# Fitting a nanobody to a strand surface of a HipA-domain protein

The nanobody covered a patch of β-strands and adjoining loops on a Clostridium protein containing HipA N-terminal subdomain 1. On this surface, aromatic rings lay among acidic and basic side chains.

Target sequence: MSYNQDEILWLVWKKDDKTFKVGELHRRHGKYYFKYDVKGVEKASEYNFRLLPYLPKVDAEYFREELFRSFAERIPNKEKRNIDEVLRQHGVEEYDEFELLKKTGGKSEHDNLEFVVPDELSDNL

Starting nanobody: EVQLVESGGRLVRTGGSLRLSCAASGLTFSWYIMSWFRQAPGKEREVVADIVSSVDATWHADFVKGRFTISRDNAKNTVYLQMNSLKPEDTAVYYCARLDLFSPNRYYHWGQGTQVTVSS

Here is the predicted structure of the unmutated complex.
Amino acid sequence: MSYNQDEILWLVWKKDDKTFKVGELHRRHGKYYFKYDVKGVEKASEYNFRLLPYLPKVDAEYFREELFRSFAERIPNKEKRNIDEVLRQHGVEEYDEFELLKKTGGKSEHDNLEFVVPDELSDNL
Amino acid sequence: EVQLVESGGRLVRTGGSLRLSCAASGLTFSWYIMSWFRQAPGKEREVVADIVSSVDATWHADFVKGRFTISRDNAKNTVYLQMNSLKPEDTAVYYCARLDLFSPNRYYHWGQGTQVTVSS
Repeated sequence: MSYNQDEILWLVWKKDDKTFKVGELHRRHGKYYFKYDVKGVEKASEYNFRLLPYLPKVDAEYFREELFRSFAERIPNKEKRNIDEVLRQHGVEEYDEFELLKKTGGKSEHDNLEFVVPDELSDNL
Repeated sequence: EVQLVESGGRLVRTGGSLRLSCAASGLTFSWYIMSWFRQAPGKEREVVADIVSSVDATWHADFVKGRFTISRDNAKNTVYLQMNSLKPEDTAVYYCARLDLFSPNRYYHWGQGTQVTVSS
């Protein structure tokens, strides 16, 4: 039996035909924790991966009471006019930032970053 | 080699108060969560409260909110659970635990527990 209440997403960076695990995002009891995957970042840096804005230290462990700014901007804002339609499109009943990252991947036109479920990544590799 | 030793559990009357202590040794400087869990006879362990190692951010389960408070004394490497307004349903073995969030094995280190009994 698991006593772990954590929800986990891997942050991956895609370049050409390669996928690099560059970090982990955890949610536990409404609190957020992030750490880069140092080995993954080192490998991705050979292809010019750069650390995220506001998360400048590769070996630091980050904590916030709310979703990190760098990740929150990757999902629809709660106040968006058509937010109920967006939620339905992604199969999300209530606005939940972590679930939106999970369902959408948090993809952006500006970079090759994506959030993936660890088990999903294992099944696809 | 994290070692956790709980103390302070005893028999108290309904409405009473009690403070549990968890002395920790072998801690590293990485991020971790210290937690109190409880297990009543015939039931599964359940999380009661959390405290984050570096910032004193806390969380309390709804069934104890307003009655129990987790805290920490960094100088003593000790975590506390202040328990007020105790009820018979709070009767359980209380465990201190540590979760190493980014460890590959991501598992709790457990103490041996301390018995709390709340009488009518």

All structures and binding effects described here were predicted by computation, and none is an experimental finding.

The target's strands presented Y33 and F63 along with E24, H26, R28, K31 and K35, while its loops supplied Y3, D6, H29 and E61. Each variant was made from the parent, the best design up to that point. Residues belong to the binder unless assigned to the target, and numbering runs sequentially along each chain rather than by an antibody scheme.

## 1. F102R

The F102R variant was predicted to bind far less strongly than the parent. In CDR3, F102 had rested against target H26, Y33, F34, K35 and E61; with arginine, no reliable bound arrangement emerged. A flexible, charged chain probably could not replace the broad ring, even with an acid nearby.

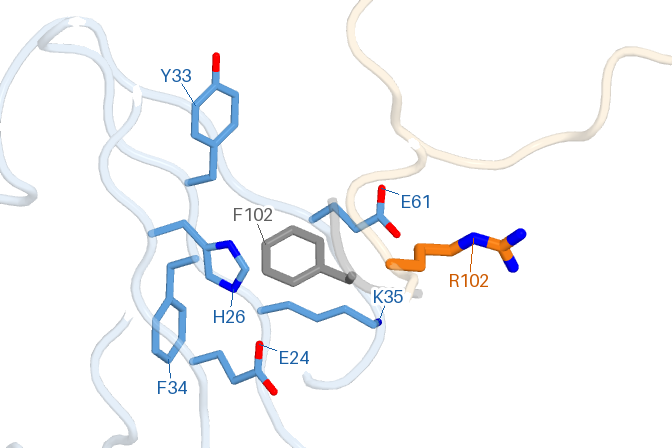
F102R laid onto the parent's pose, with the old side chain gray, the new one orange, and target residues including H26, Y33, K35 and E61 blue. The close-ups each come from a single predicted structure, whose polar contacts are dashed; the text counts only contacts that most of the models share.

## 2. W31L

With W31L adopted, the target was expected to be held more tightly, and this variant became the parent. The CDR1 tryptophan had touched target E61 and F63 and hydrogen-bonded to that glutamate. Leucine kept the backbone hydrogen bond and reached target Y33, while V52 gained contact with target F63. A better nonpolar fit may have outweighed the lost hydrogen bonding.

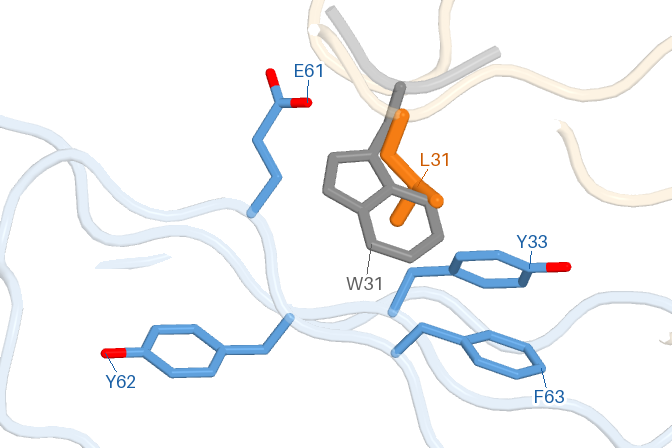
W31L beside target Y33, E61, Y62 and F63.

## 3. S30G, S54V and Y108T

Under S30G, S54V and Y108T, the modelled interface became stronger, and all three edits were carried forward. S30 had grazed target E61, and Y108 had hydrogen-bonded to target R28, but none of the new residues made a lasting contact. Elsewhere, F102 gained packing against target E24 and R106 against target D6, while I33 left target R28 and V52 left target Y33. These mixed shifts did not clearly explain the gain.

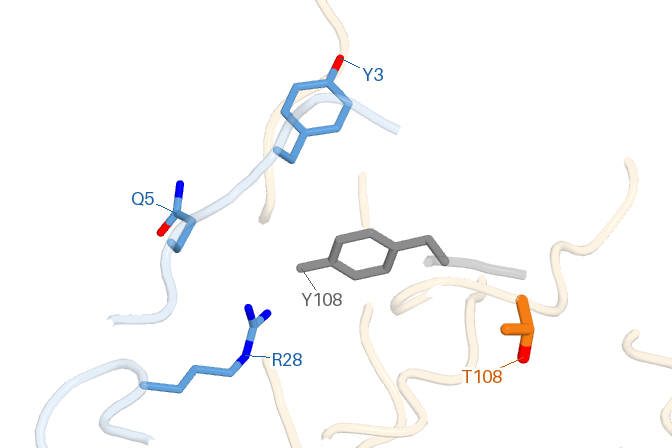
Y108T near target Y3, Q5 and R28.

## 4. L31N and R106Y

For the variant with L31N and R106Y, predicted affinity was far lower than the parent's. Asparagine hydrogen-bonded to target E61 but lost leucine's contacts with target Y33 and F63. Tyrosine exchanged a salt bridge to target D6 for hydrogen bonds to target D6 and R28. The new polar contacts apparently did not compensate, though neither edit could be blamed alone.

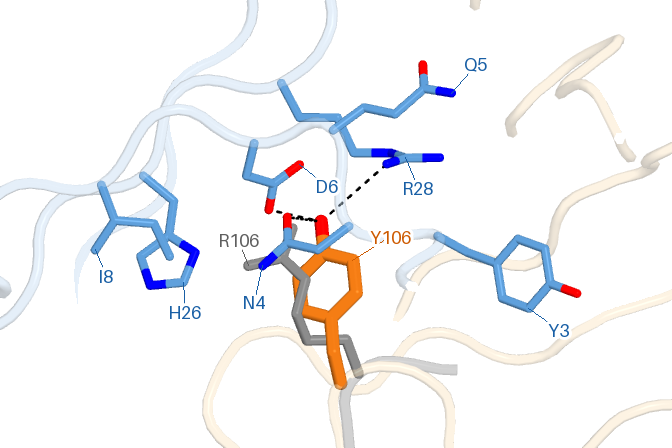
R106Y among target N4, D6, I8, H26 and R28.

## 5. L31N and V52L

When L31N and V52L were applied, computed binding went down. N31 touched only target E61. The larger L52 in CDR2 reached target Y33 as well as F63, but A57 lost contact with target K31. Stripping nonpolar cover from the target's rings at position 31 plausibly contributed to the decline.

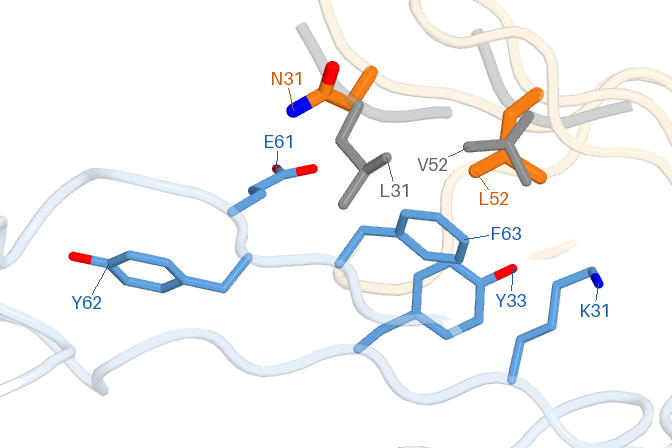
L31N and V52L with target K31, Y33, E61 and F63.

## 6. T58W and F102Q

Once T58W and F102Q were introduced, the nanobody was predicted to bind far more loosely. Position 58 kept its hydrogen bond to target K31, which depended on the backbone. Glutamine, however, only brushed target E24, H26 and K35, where phenylalanine had packed extensively. Loss of the ring was the likelier cause.

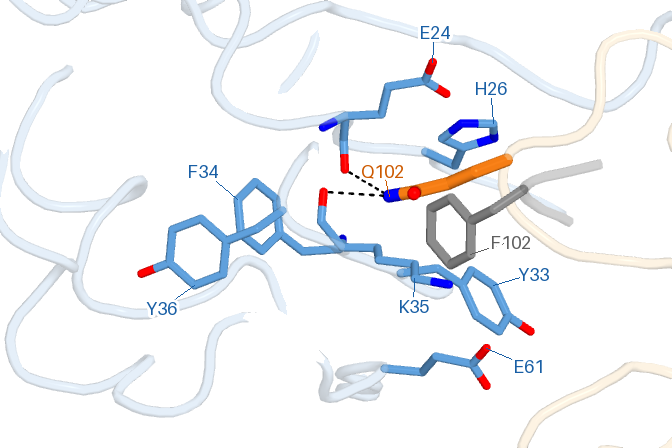
F102Q beside target E24, H26, Y33, K35 and E61.

## 7. L31N, V52E and W59T

The variant carrying L31N, V52E and W59T seemed, in the model, to bind far less strongly than the parent. It could not be placed with confidence, so its contacts were unknown. L31 and V52 had both covered target F63, and W59 had leaned on target H29. Making all three more polar may have dismantled a hydrophobic patch.

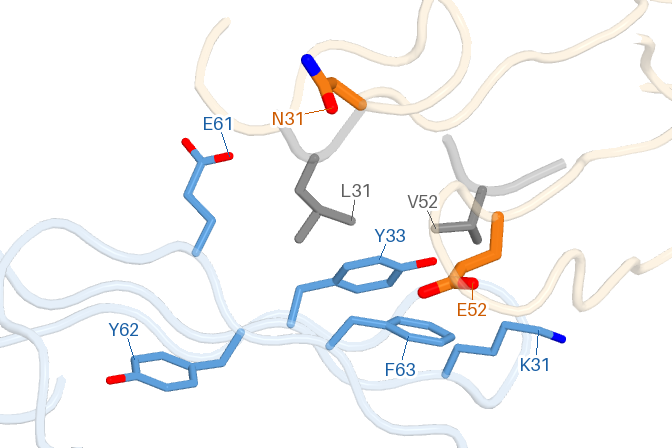
L31N and V52E laid onto the parent's pose, near target Y33, E61 and F63.

## 8. D50Y and R106P

With D50Y and R106P in place, the target was expected to be held much more weakly. Y50 still hydrogen-bonded to target H29 and reached the backbone of target R28, but lacked aspartate's salt bridge to that arginine. Proline gave up the contact with target D6, and I33, V47 and A57 also lost packing. Lost charge pairing, added bulk and a constrained CDR3 could each have contributed.

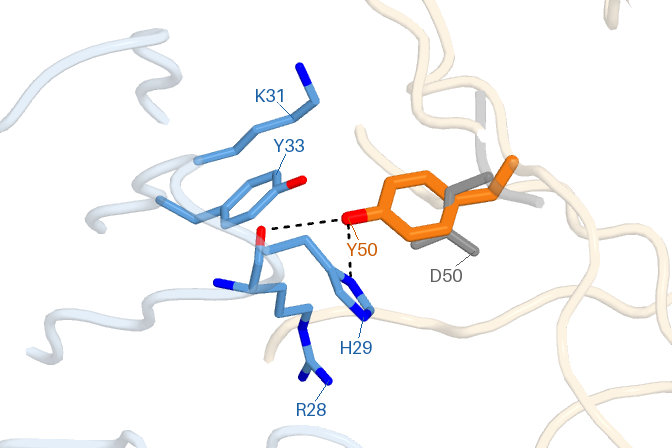
D50Y beside target R28, H29, K31 and Y33.

## 9. L31H, A57Q and W59T

Under L31H, A57Q and W59T, the computed interface became far weaker, and no convincing complex formed. In the parent, L31 and the small A57 had shared target F63, while W59 met target H29. More polar side chains of different sizes probably suited these close contacts poorly.

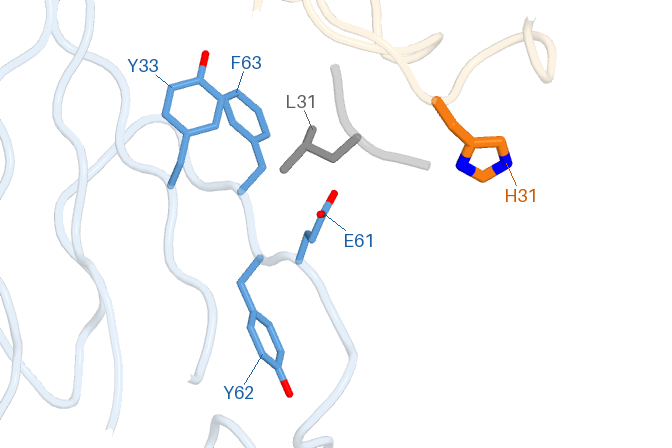
L31H laid onto the parent's pose, with target Y33, E61, Y62 and F63.

## 10. G30S and L31W

Restoring two starting residues through G30S and L31W gave lower predicted affinity than the parent's. Position 30 made no stable contact either way. Tryptophan touched target E61 and F63 but not Y33, which V52 now reached, and R106 parted from target D6. The result agreed with the preference for leucine seen when W31L was made alone.

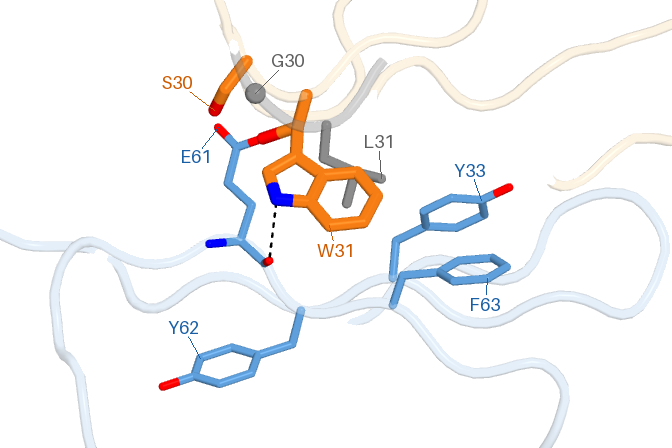
L31W and G30S near target Y33, E61, Y62 and F63.

## 11. D50T and V52P

When D50T and V52P were applied, predicted binding fell steeply, leaving no dependable structure to inspect. Threonine lacked the charge with which D50 had paired with target R28. Proline, replacing a valine that had touched target F63, may also have distorted the CDR2 backbone.

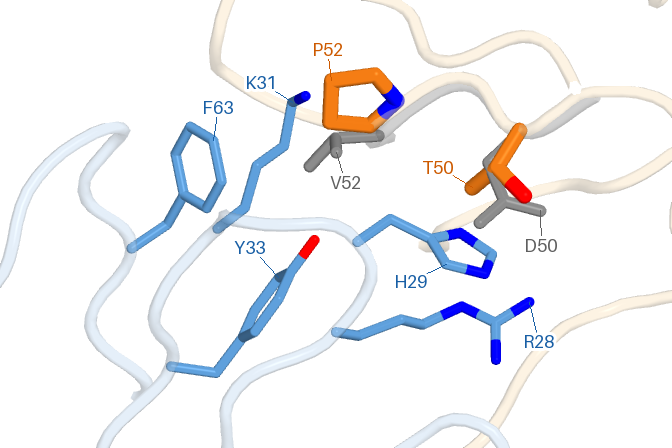
V52P and D50T laid onto the parent's pose, beside target R28, H29, Y33 and F63.

## 12. L101D, R106A and Y107F

Once it carried L101D, R106A and Y107F, the nanobody was modelled as binding far more loosely, and its position was uncertain. The edits removed a leucine lying against target Y33, an arginine paired with target D6, and the hydroxyl of a tyrosine that had hydrogen-bonded to target R28. Burying aspartate against an aromatic ring was one plausible cost.

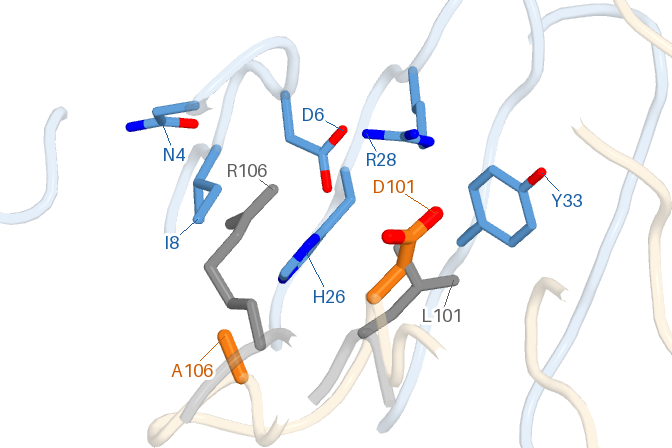
L101D and R106A laid onto the parent's pose, among target D6, I8, H26, R28 and Y33.

## 13. D50S, T58P and L101D

The variant with D50S, T58P and L101D appeared in the prediction to bind much less strongly, and no trustworthy placement was found. The original residues had supplied a salt bridge to target R28, a backbone hydrogen bond to target K31 and packing against target Y33, respectively. Each edit could have disrupted one of these, proline by restricting the backbone and removing its amide hydrogen.

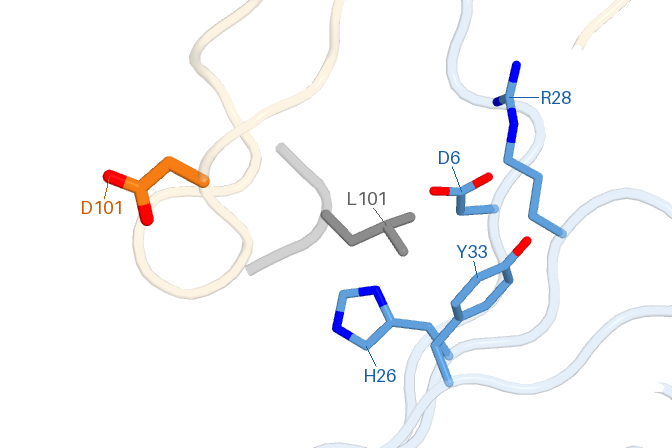
L101D laid onto the parent's pose, near target D6, H26, R28 and Y33.

## 14. L101M, F102N and R106Y

With L101M, F102N and R106Y, the expected hold on the target was far weaker. Methionine kept target Y33 and added contacts with target D6, H26 and R28, while tyrosine lay against target N4 and I8 without a salt bridge. Asparagine retained only target K35 and E61. Methionine's extra reach apparently could not offset the other changes, with the missing ring again the leading suspect.

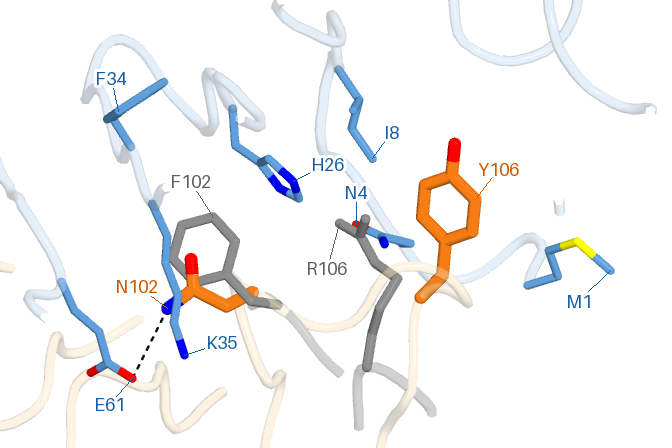
F102N and R106Y with target N4, I8, H26, K35 and E61.

## 15. L99I and N105R

Under L99I and N105R, the predicted interface became stronger, and both edits were kept. L99 had pressed against target R28, whereas isoleucine only skimmed target N4 and R28. Position 105 made no persistent contact before or after. Nearby, S103 gained hydrogen bonds to target E24 as F102 withdrew from it, and R106 lost its packing and salt bridge with target D6. The benefit may have come indirectly, from a resettling of CDR3.

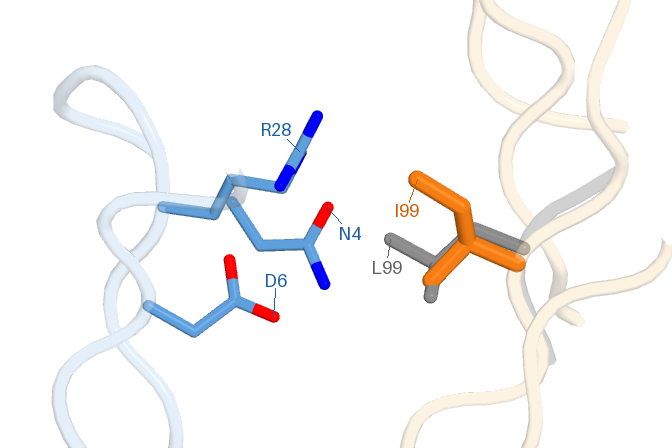
L99I beside target N4, D6 and R28.

## What the target favored

The last variant was the best overall. It carried S30G, W31L, S54V, L99I, N105R and Y108T, had a confidently modelled interface, and was predicted to bind far better than the starting nanobody.

Final nanobody: EVQLVESGGRLVRTGGSLRLSCAASGLTFGLYIMSWFRQAPGKEREVVADIVSVVDATWHADFVKGRFTISRDNAKNTVYLQMNSLKPEDTAVYYCARIDLFSPRRYTHWGQGTQVTVSS

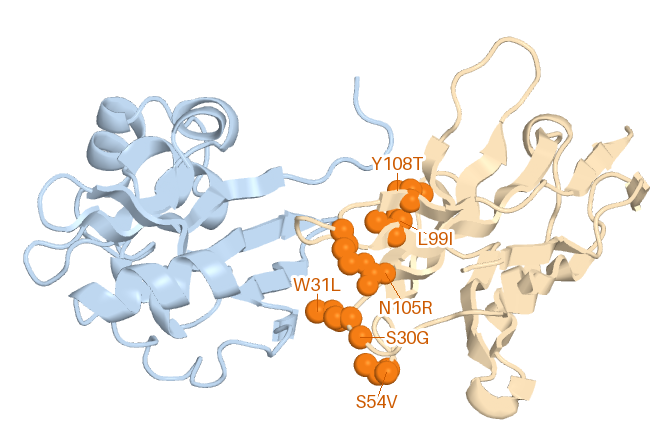
The final complex, with the target pale blue, the binder pale orange and the side chains that differ from the start as orange spheres.

The predictions favored nonpolar cover for target Y33 and F63, supplied by L31, I33, V52, V55, A57 and L101, with V47 and W59 against target H29. Single edits gave the clearest lessons: leucine was preferred to tryptophan at 31, and phenylalanine was strongly preferred to arginine at 102, where it spanned target H26, Y33, F34, K35 and E61. The favored polar contacts were an acid at 50 facing target R28 and H29, the backbone at 58 bonded to target K31, and S103 bonded to target E24. The salt bridge from R106 to target D6 appeared dispensable, although every combination that replaced this arginine fared far worse.

The predictions disfavored polar or charged replacements for F102. They also went against polar substitutions in the nonpolar patch, loss of the acid at 50 and prolines at contact positions, though these changes were seen only alongside other edits.